# Mutating an antibody Fv against an ArsR/SmtB family transcription factor

The target is an ArsR/SmtB family transcription factor from Cytophagaceae, a member of a group known for metal-sensing repressors.

Target sequence: MEDEKRVERAAYVLKAVAHPLRIKIIQMLDEHRELNVSTIYKNLNAEQSLISHHLINMRDKGILDIRRSGKNIYYFLVDNAMSEVITCIYKSKVLS

Starting Fv: VH: QVQLVESGPGRVKPSQTLSLTCTVSGDSISSSRHYWNWIRQPAGKELEWIGRIRSSGKAKYNPSLKSRVTISVDRSKNEFSLTLNSVTAADTAVYFCGRDGPGNALAYWGQGTLVTVSS VL: AIQMTQSPSTLSASVGDRVTITCRASQDTDFLVAWYQQKPGKAPKLLIYDNDKLQSGVPTRFSGSGSGTEFTLTISSLQPDDFASYYCQQGSSILTFGRGTKVEIK

Predicted starting complex, target first:
């Protein structure tokens, strides 16, 4: 029972990050620790609303969380799991 | 209360390896989302960030030192360590360990340990 | 890496003076700037984080401000305990420190 629920949860989380912009966001947050929405969408040359959608979605799924400091909201990775998954994929010959 | 204490030899010969350990109390490295840092300061000179490590063992280093530096974590001992290869007199400094917090600010520092590189 | 250019390198001031120290970042820091005080033979002490947030236990005469690439530490009325070196630090990427400002009596 617990093992089946873990497999379903893992699949759910992997599906959540299976998007080019989400992969790029995760890589940025791994490099920079935490960033606000403005910095993310400007660096990715993407629309603010699109980036906000991806950030909120990943936060709702527990991949990202926020820190509030005055008017500023900073997104960060909850842990290093997803960035390590991406790193492993990038080392694969499938991508070469 | 969180405390960090550096330990290791006070003297290292040129071309050898500098090794330091930071012992952490009042917090658990294994369950922490903090980054664990090494910083150094040559006498009368500026602070230089060496690198940091997470509980997972994933580390990031100052590009100027990257080829010579390794940081590692021992979760069972609640410690993290610095290894700096091929040292020269330029590596003589006070070495600090530190724990980060909001904004990557370092609210907790060890008292520092002087490492002298000499024959 | 983001460079932090800190000025002045040395500052002479009297008790009661308003002291201002500046750091300029080579790139946007996303307000992730900290300020430290260091006395000889001691580890740095965090004063300000997130540009303008006062660390717990730090006197209110210390304040931080700035945006984009330019940041300032202000001591509104210098006290005898405030003669020390001060460092800015950015944490938007890898950590980098300014070269420091020594605040001396005179």
């Amino acid at each position: 029972m617990e093992d089946e629920k873990r497999v379903e949860r893992a699949a759910y989380v992997l599906k959540a990050v299976a998007h080019p912009l989400r992969i790029k966001i995760i890589q940025m947050l791994d490099e920079h620790r935490e960033l606000n929405v403005s910095t993310i969408y400007k660096n990715l040359n993407a629309e603010q609303s699109l980036i906000s959608h991806h950030l909120i979605n990943m936060r709702d799924k527990g991949i990202l969380d926020i820190r509030r400091s005055g008017k500023n909201i900073y997104y960060f990775l909850v842990d290093n799991a997803m960035s390590e998954v991406i790193t492993c994929i990038y080392k694969s010959k499938v991508l070469s | 209360q969180v405390q960090l204490v550096e330990s290791g030899p006070g003297r290292v010969k040129p071309s050898q390896t500098l090794s330091l350990t930071c012992t952490v109390s009042g917090d658990s490295i294994s369950s922490s989302r903090h980054y664990w840092n090494w910083i150094r300061q040559p006498a009368g000179k500026e602070l230089e960030w060496i690198g940091r490590i997470r509980s997972s063992g994933k580390a990031k280093y100052n590009p100027s030192l990257k080829s010579r530096v390794t940081i590692s974590v021992d979760r069972s001992k609640n410690e993290f360590s610095l290894t700096l290869n091929s040292v020269t007199a330029a590596d003589t400094a006070v070495y600090f360990c530190g724990r980060d917090g909001p904004g990557n600010a370092l609210a907790y520092w060890g008292q520092g340990t002087l490492v002298t590189v000499s024959s | 890496a983001i460079q932090m250019t800190q000025s002045p390198s040395t500052l002479s001031a009297s008790v009661g003076d308003r002291v201002t120290i500046t750091c300029r970042a080579s790139q946007d820091t996303d307000f992730l700037v900290a300020w430290y005080q260091q006395k000889p033979g001691k580890a740095p002490k965090l004063l300000i984080y997130d540009n303008d947030k006062l660390q717990s236990g730090v006197p209110t005469r210390f304040s931080g401000s700035g945006s984009g690439t330019e940041f300032t530490l202000t001591i509104s009325s210098l006290q005898p305990d405030d003669f020390a070196s001060y460092y800015c630090q950015q944490g938007s990427s890898i950590l980098t420190f300014g070269r420091g400002t020594k605040v001396e009596i005179k």

The site centres on D30, E31, H32, R33 and E34, a highly charged stretch where a helix gives way to a loop. Beside it lie strands carrying R67, S69, Y74 and F76. Target residues have no prefix, while antibody residues take H: or L: for the heavy or light chain and are numbered sequentially along each. All structures and outcomes here are computed predictions, with no experimental test behind them.

In the starting model, H:R54 and H:K58 form salt bridges with D30, and H:K60 with E31. H:Y35 and H:D100 meet R33, L:D50 engages R67 and S69, and L:L32 rests against Y74. Each variant is compared with the parent sequence, meaning the best design up to that point.

## Variant 1: H:Y35W + L:D50S

H:Y35W + L:D50S is predicted to impair binding severely. Tryptophan puts a larger ring where tyrosine lies against R33, and serine removes the charge that pairs with R67. Either could be costly, but the Fv cannot be placed reliably, so the new contacts are unknown.

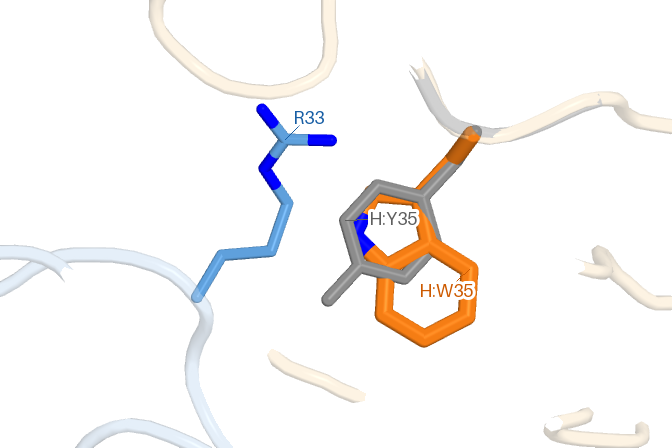
H:Y35W near R33, with the variant overlaid on the parent's pose, the old side chain in gray, the new one in orange and the target in blue. These views use one predicted model apiece and draw its polar contacts as dashes; the text counts only contacts that most of the models share.

## Variant 2: H:Y35F + L:S93I

H:Y35F + L:S93I is predicted to improve binding, and becomes the parent sequence. Without the hydroxyl, the ring at H:35 contacts H32 as well as R33. L:I93 lies against E31 and H32, whereas serine only grazes H32. Hydrogen bonds also appear from H:H34 to R33 and from L:S92 to H32, although contacts with E34, N36 and R67 are lost. Better nonpolar cover around H32 plausibly explains the gain, but neither mutation can be credited alone.

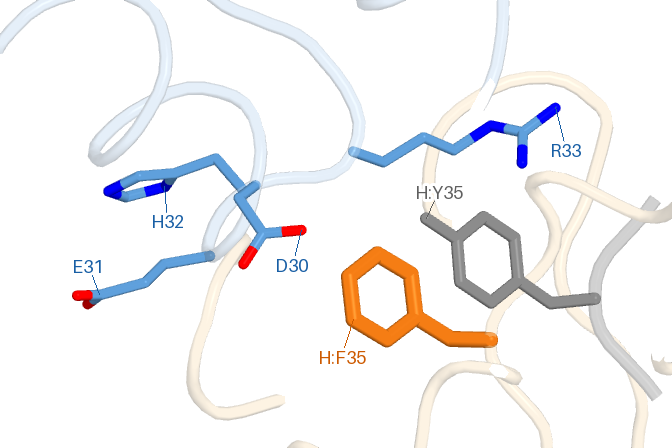
H:Y35F beside D30, E31, H32 and R33.

## Variant 3: H:F35L + L:D50N

The pair H:F35L + L:D50N is predicted to impair binding greatly. No dependable model of the complex emerges. Leucine lacks the flat ring that meets H32 and R33, and asparagine, though similar in shape to aspartate, cannot form the salt bridge to R67.

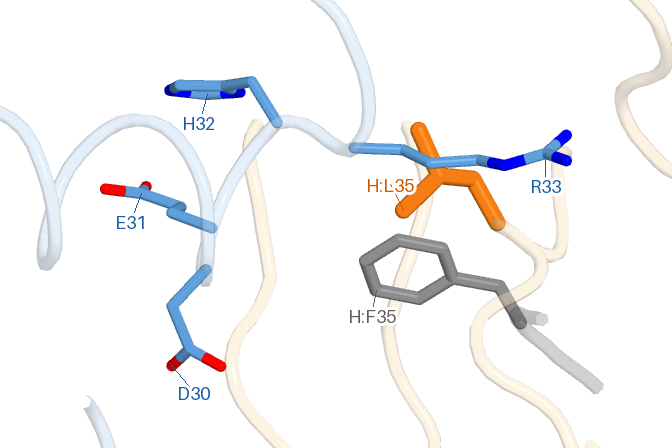
H:F35L with target residues D30 to R33.

## Variant 4: H:G103E + L:D30Y

Introducing H:G103E + L:D30Y is predicted to impair binding sharply, and leaves the Fv's position uncertain. In the parent sequence, the H:G103 backbone hydrogen-bonds to R33, while L:D30 skims N36, S38 and Y74. Glutamate may strain the loop or repel nearby E34, and tyrosine may be too bulky.

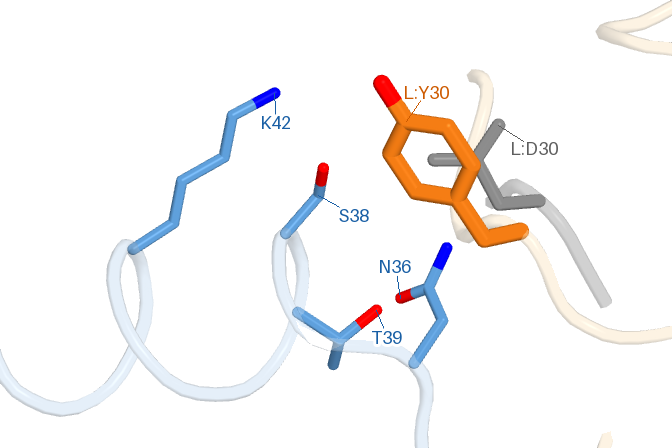
L:D30Y near N36, S38, T39 and K42.

## Variant 5: H:F35M + H:G103S

H:F35M + H:G103S is predicted to impair binding. Methionine keeps the contacts with H32 and R33, but serine trades glycine's backbone hydrogen bond to R33 for glancing contact with R33, E34 and R67. Its neighbours gain backbone hydrogen bonds, apparently too little to offset losing the ring, the glycine or both.

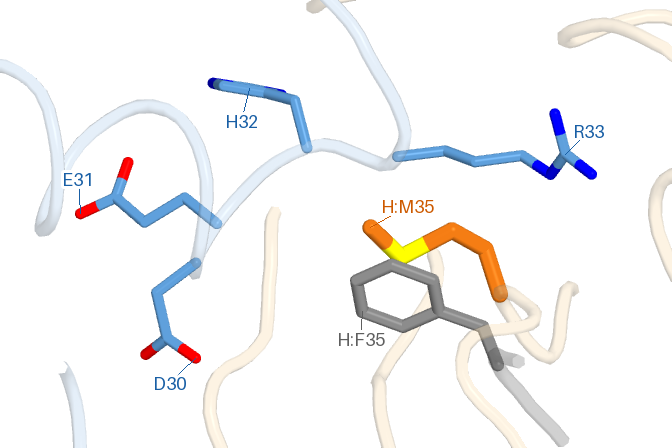
H:F35M alongside D30, E31, H32 and R33.

## Variant 6: L:T29V + L:S92G

Together, L:T29V + L:S92G are predicted to impair binding. Neither residue at L:29 makes lasting contact with the target, whereas glycine at L:92 gives up both a hydrogen bond and packing with H32. That makes the missing serine the likelier cause.

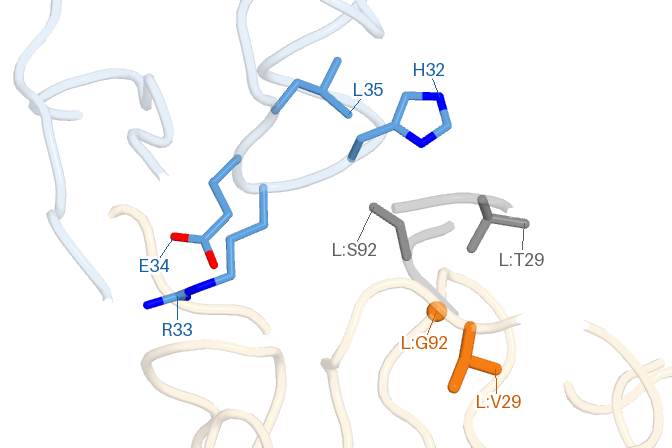
L:S92G and L:T29V with H32, R33, E34 and L35.

## Variant 7: L:L32P + L:I94V

L:L32P + L:I94V is predicted to improve binding greatly, and both mutations join the parent sequence. The direct contacts do not explain this: proline makes less contact with Y74 than leucine does, and L:94 has no persistent partner before or after. Elsewhere, H:G101 gains a backbone hydrogen bond to R33, H:G103 switches its own from R33 to E34, and H:P102 returns to R67. The mutations may act indirectly, letting CDR-H3 settle differently.

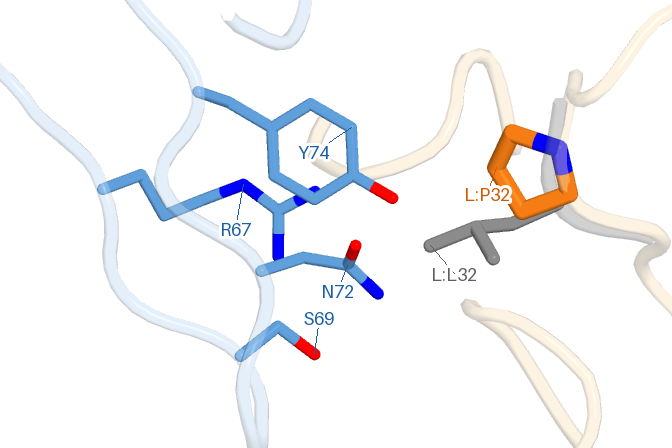
L:L32P near R67, S69, N72 and Y74.

## Variant 8: H:S32T + H:K58Y

H:S32T + H:K58Y is predicted to impair binding substantially. Threonine, like serine, only brushes N80. Tyrosine at H:58 leans on E31 but forfeits lysine's salt bridge to D30, and L:I93 loses its packing against E31. This acidic helix end seems to prefer a positive charge to a ring.

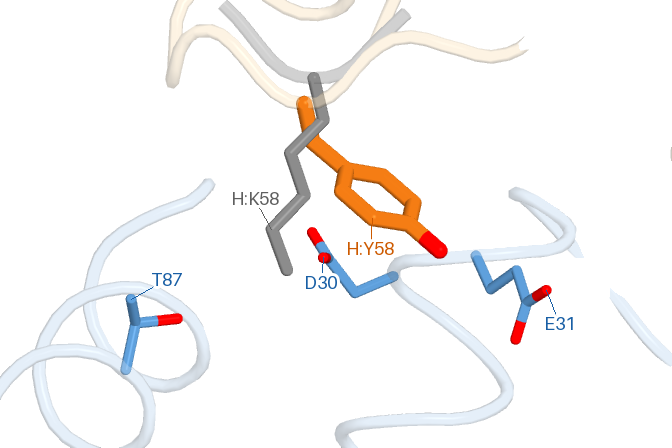
H:K58Y with D30, E31 and T87.

## Variant 9: H:K60V + H:D100N

Combining H:K60V + H:D100N is predicted to impair binding severely. The salt bridges from H:K60 to E31 and from H:D100 to R33 both dwindle to marginal contacts. The Fv shifts, and H:G101 and H:P102 lose their hold on R33 and R67. The lost charge pairs are probably responsible, in unknown shares.

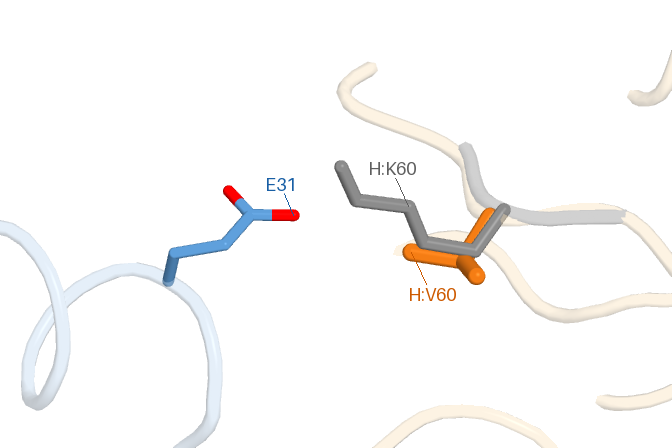
H:K60V beside E31, with the parent overlaid on the variant's pose.

## Variant 10: H:S56Q + L:S92Y

H:S56Q + L:S92Y is predicted to impair binding by a wide margin. Glutamine reaches E84, where serine only grazes N80. Tyrosine at L:92, however, loses the hydrogen bond to H32 and merely skims T39, and the salt bridge from H:K58 to D30 disappears. These polar losses appear to outweigh the extra reach.

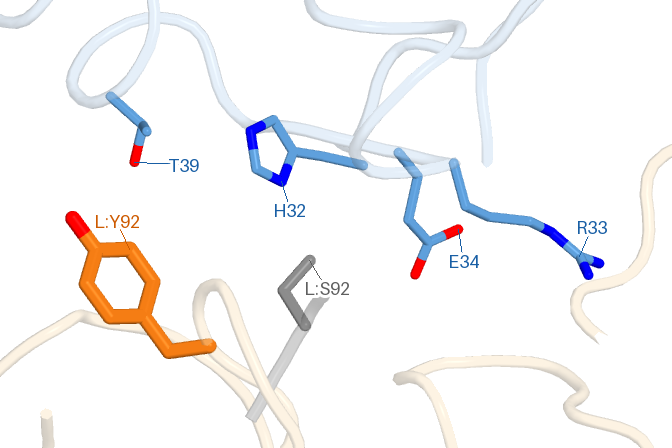
L:S92Y near H32, R33, E34 and T39.

## Variant 11: H:S32Q + H:R33Y

The adjacent mutations H:S32Q + H:R33Y are predicted to impair binding greatly. In the parent sequence, H:S32 sits at the fringe of N80 and H:R33 lies against F76. Arginine suits an aromatic neighbour, so its loss may matter, but the variant's placement is too uncertain to tell.

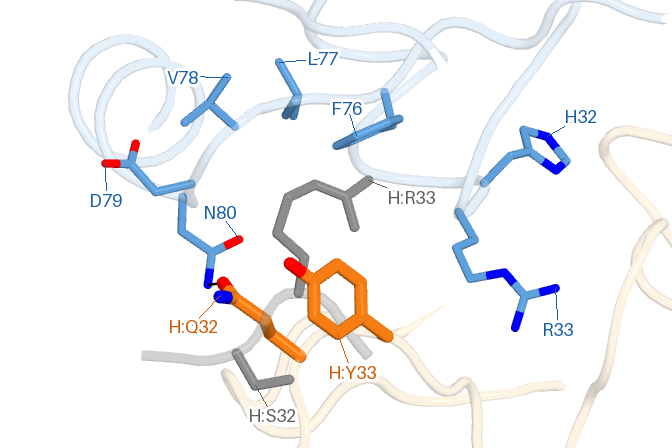
H:R33Y and H:S32Q with target residues H32, R33 and F76 to N80.

## Variant 12: H:D100F + H:P102I

H:D100F + H:P102I is predicted to leave binding about the same, so the parent sequence stays. Isoleucine takes proline's place against R67. Phenylalanine still contacts R33, without the salt bridge, while H:R52 and H:R54 gain salt bridges to E31. The charge at H:100 thus seems dispensable when packing survives and other contacts compensate.

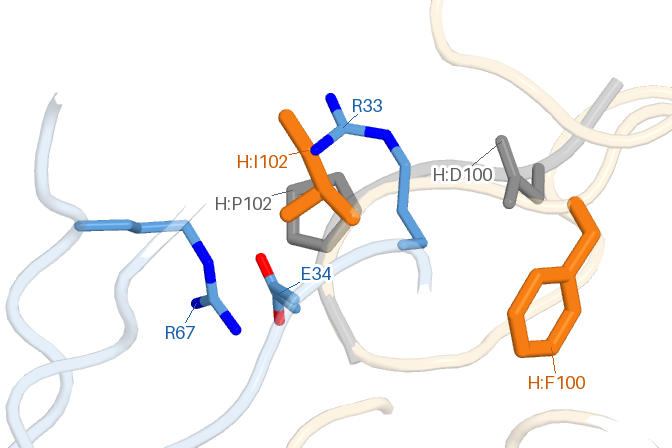
H:P102I and H:D100F beside R33, E34 and R67.

## Variant 13: H:P102R + L:K53T

H:P102R + L:K53T is predicted to impair binding. Arginine maintains contact with R67 but brings a like charge to it, and the backbone hydrogen bonds from H:G101 to R33 and H:G103 to E34 vanish. Threonine loses only lysine's faint contact with S69 and G70, so a disturbed CDR-H3 is the more plausible cause.

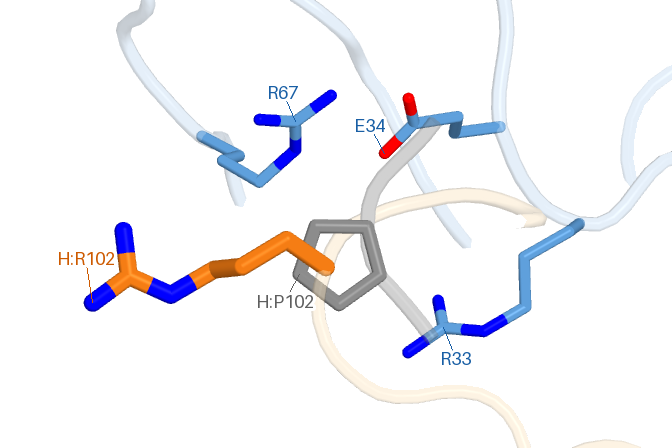
H:P102R with R33, E34 and R67.

## Variant 14: H:R54K + H:P102I

With H:R54K + H:P102I, predicted binding is essentially unchanged, and the pair is not carried forward. Lysine preserves both the salt bridge to D30 and the hydrogen bond to its backbone, and adds a hydrogen bond to N80. Isoleucine again lies against R67. Each replacement appears to retain the chemistry that matters.

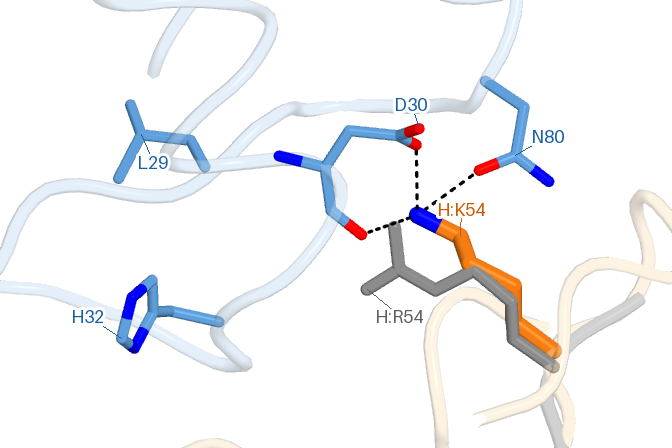
H:R54K near L29, D30, H32 and N80.

## Variant 15: H:R52Y + H:K58Y

H:R52Y + H:K58Y is predicted to impair binding severely, with no trustworthy arrangement of the complex. The mutations remove an arginine that hydrogen-bonds to the E31 backbone and the lysine that pairs with D30. As in variant 8, less positive charge opposite these acids is a likely explanation.

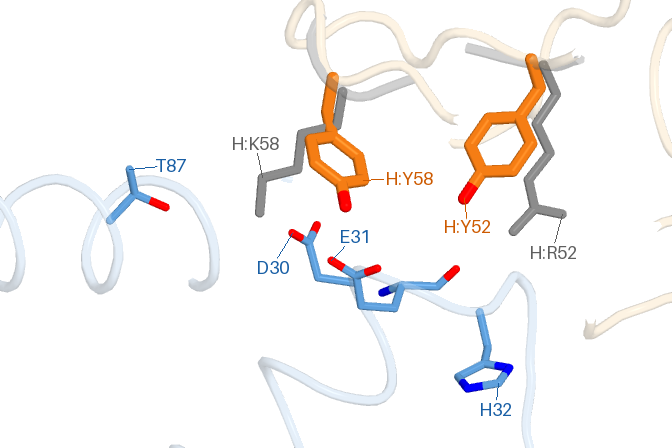
H:K58Y and H:R52Y near D30, E31, H32 and T87, with the variant overlaid on the parent's pose.

## Variant 16: L:D50T + L:S92N

The light-chain pair L:D50T + L:S92N is predicted to impair binding sharply. Asparagine keeps a hydrogen bond to H32. Threonine contacts R67 and Y74, makes a backbone hydrogen bond with S69 and removes a like charge near E34, but it sacrifices the salt bridge to R67. That loss may dominate, along with the loss of hydrogen bonds from H:H34 and H:G101 to R33.

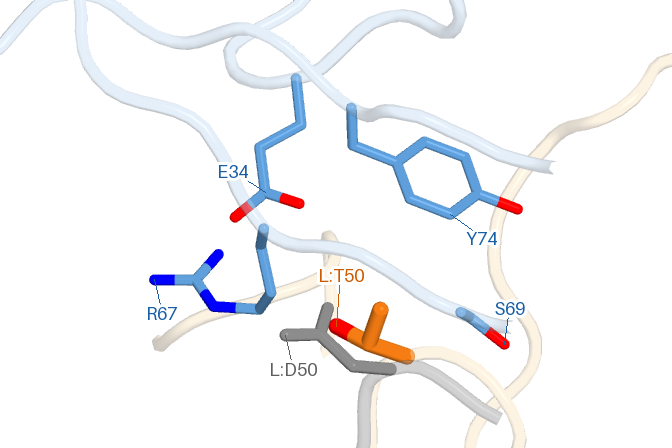
L:D50T among E34, R67, S69 and Y74, with the parent overlaid on the variant's pose.

## Variant 17: H:F35Y + L:I93S

H:F35Y + L:I93S, which reverses variant 2, is predicted to impair binding. Tyrosine keeps R33 and adds a hydrogen bond to the D30 backbone, and serine still meets E31, but neither packs against H32. This supports the idea that nonpolar cover of H32 is worth more than these hydroxyls.

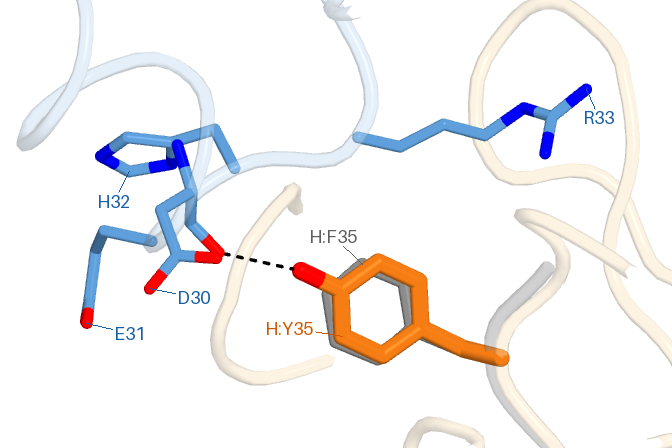
H:F35Y beside D30, E31, H32 and R33.

## Variant 18: H:N104G + L:S92K

H:N104G + L:S92K is predicted to impair binding greatly. H:104 has only slight contact with R33 either way. Lysine at L:92 loses the hydrogen bond to H32 and just brushes H32 and E34, while L:D30 loses its hydrogen bond to N36. The long side chain probably fits poorly, though glycine could also loosen CDR-H3.

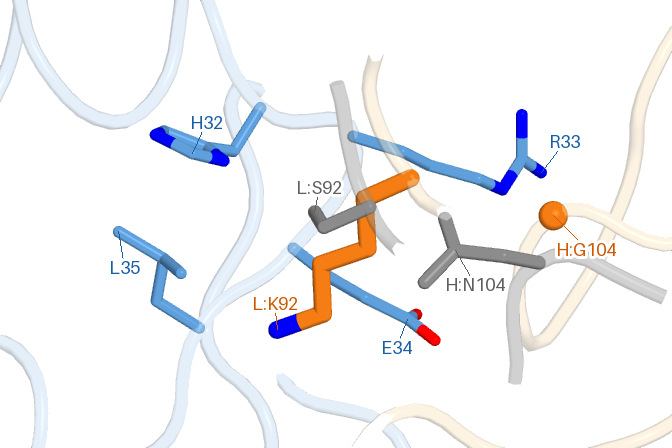
L:S92K and H:N104G with H32, R33, E34 and L35.

## The resulting Fv: H:Y35F + L:L32P + L:S93I + L:I94V

Variant 7 is the best design overall and is predicted to bind far better than the starting Fv, although its interface is modelled with only moderate confidence.

Final Fv: VH: QVQLVESGPGRVKPSQTLSLTCTVSGDSISSSRHFWNWIRQPAGKELEWIGRIRSSGKAKYNPSLKSRVTISVDRSKNEFSLTLNSVTAADTAVYFCGRDGPGNALAYWGQGTLVTVSS VL: AIQMTQSPSTLSASVGDRVTITCRASQDTDFPVAWYQQKPGKAPKLLIYDNDKLQSGVPTRFSGSGSGTEFTLTISSLQPDDFASYYCQQGSIVLTFGRGTKVEIK

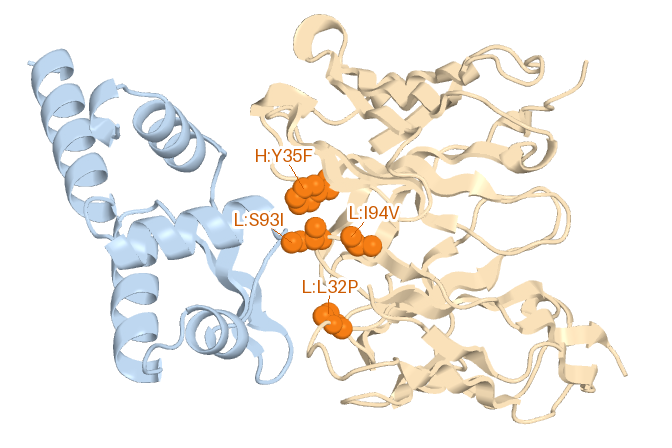
The whole final complex, with the target in pale blue, the Fv in pale orange and the side chains that differ from the start as orange spheres.

## What this target wants from a binder

Because the mutations come in pairs, preferences at single positions are inferences. Opposite D30 and E31, the predictions favor a basic CDR-H2, built on H:R52, H:K58, H:K60 and arginine or lysine at H:54. Around H32, they favor phenylalanine at H:35 and isoleucine at L:93, with a small, hydrogen-bonding serine at L:92.

Along the strands, they favor aspartate at L:50 for R67 and S69, nonpolar proline or isoleucine at H:102 against R67, and, more tentatively, arginine at H:33 against F76. The glycines at H:101 and H:103 offer their backbones to R33 and E34, while H:100 can meet R33 with aspartate or, alongside H:I102, phenylalanine. L:P32 and L:V94 are favored as a pair, despite little direct contact.

The predictions argue against removing positive charge from CDR-H2, neutralizing L:D50, replacing L:S92 or H:G103, and setting an arginine at H:102 beside R67. New contacts at the rim do not appear to repay the loss of polar contacts at the centre of the site.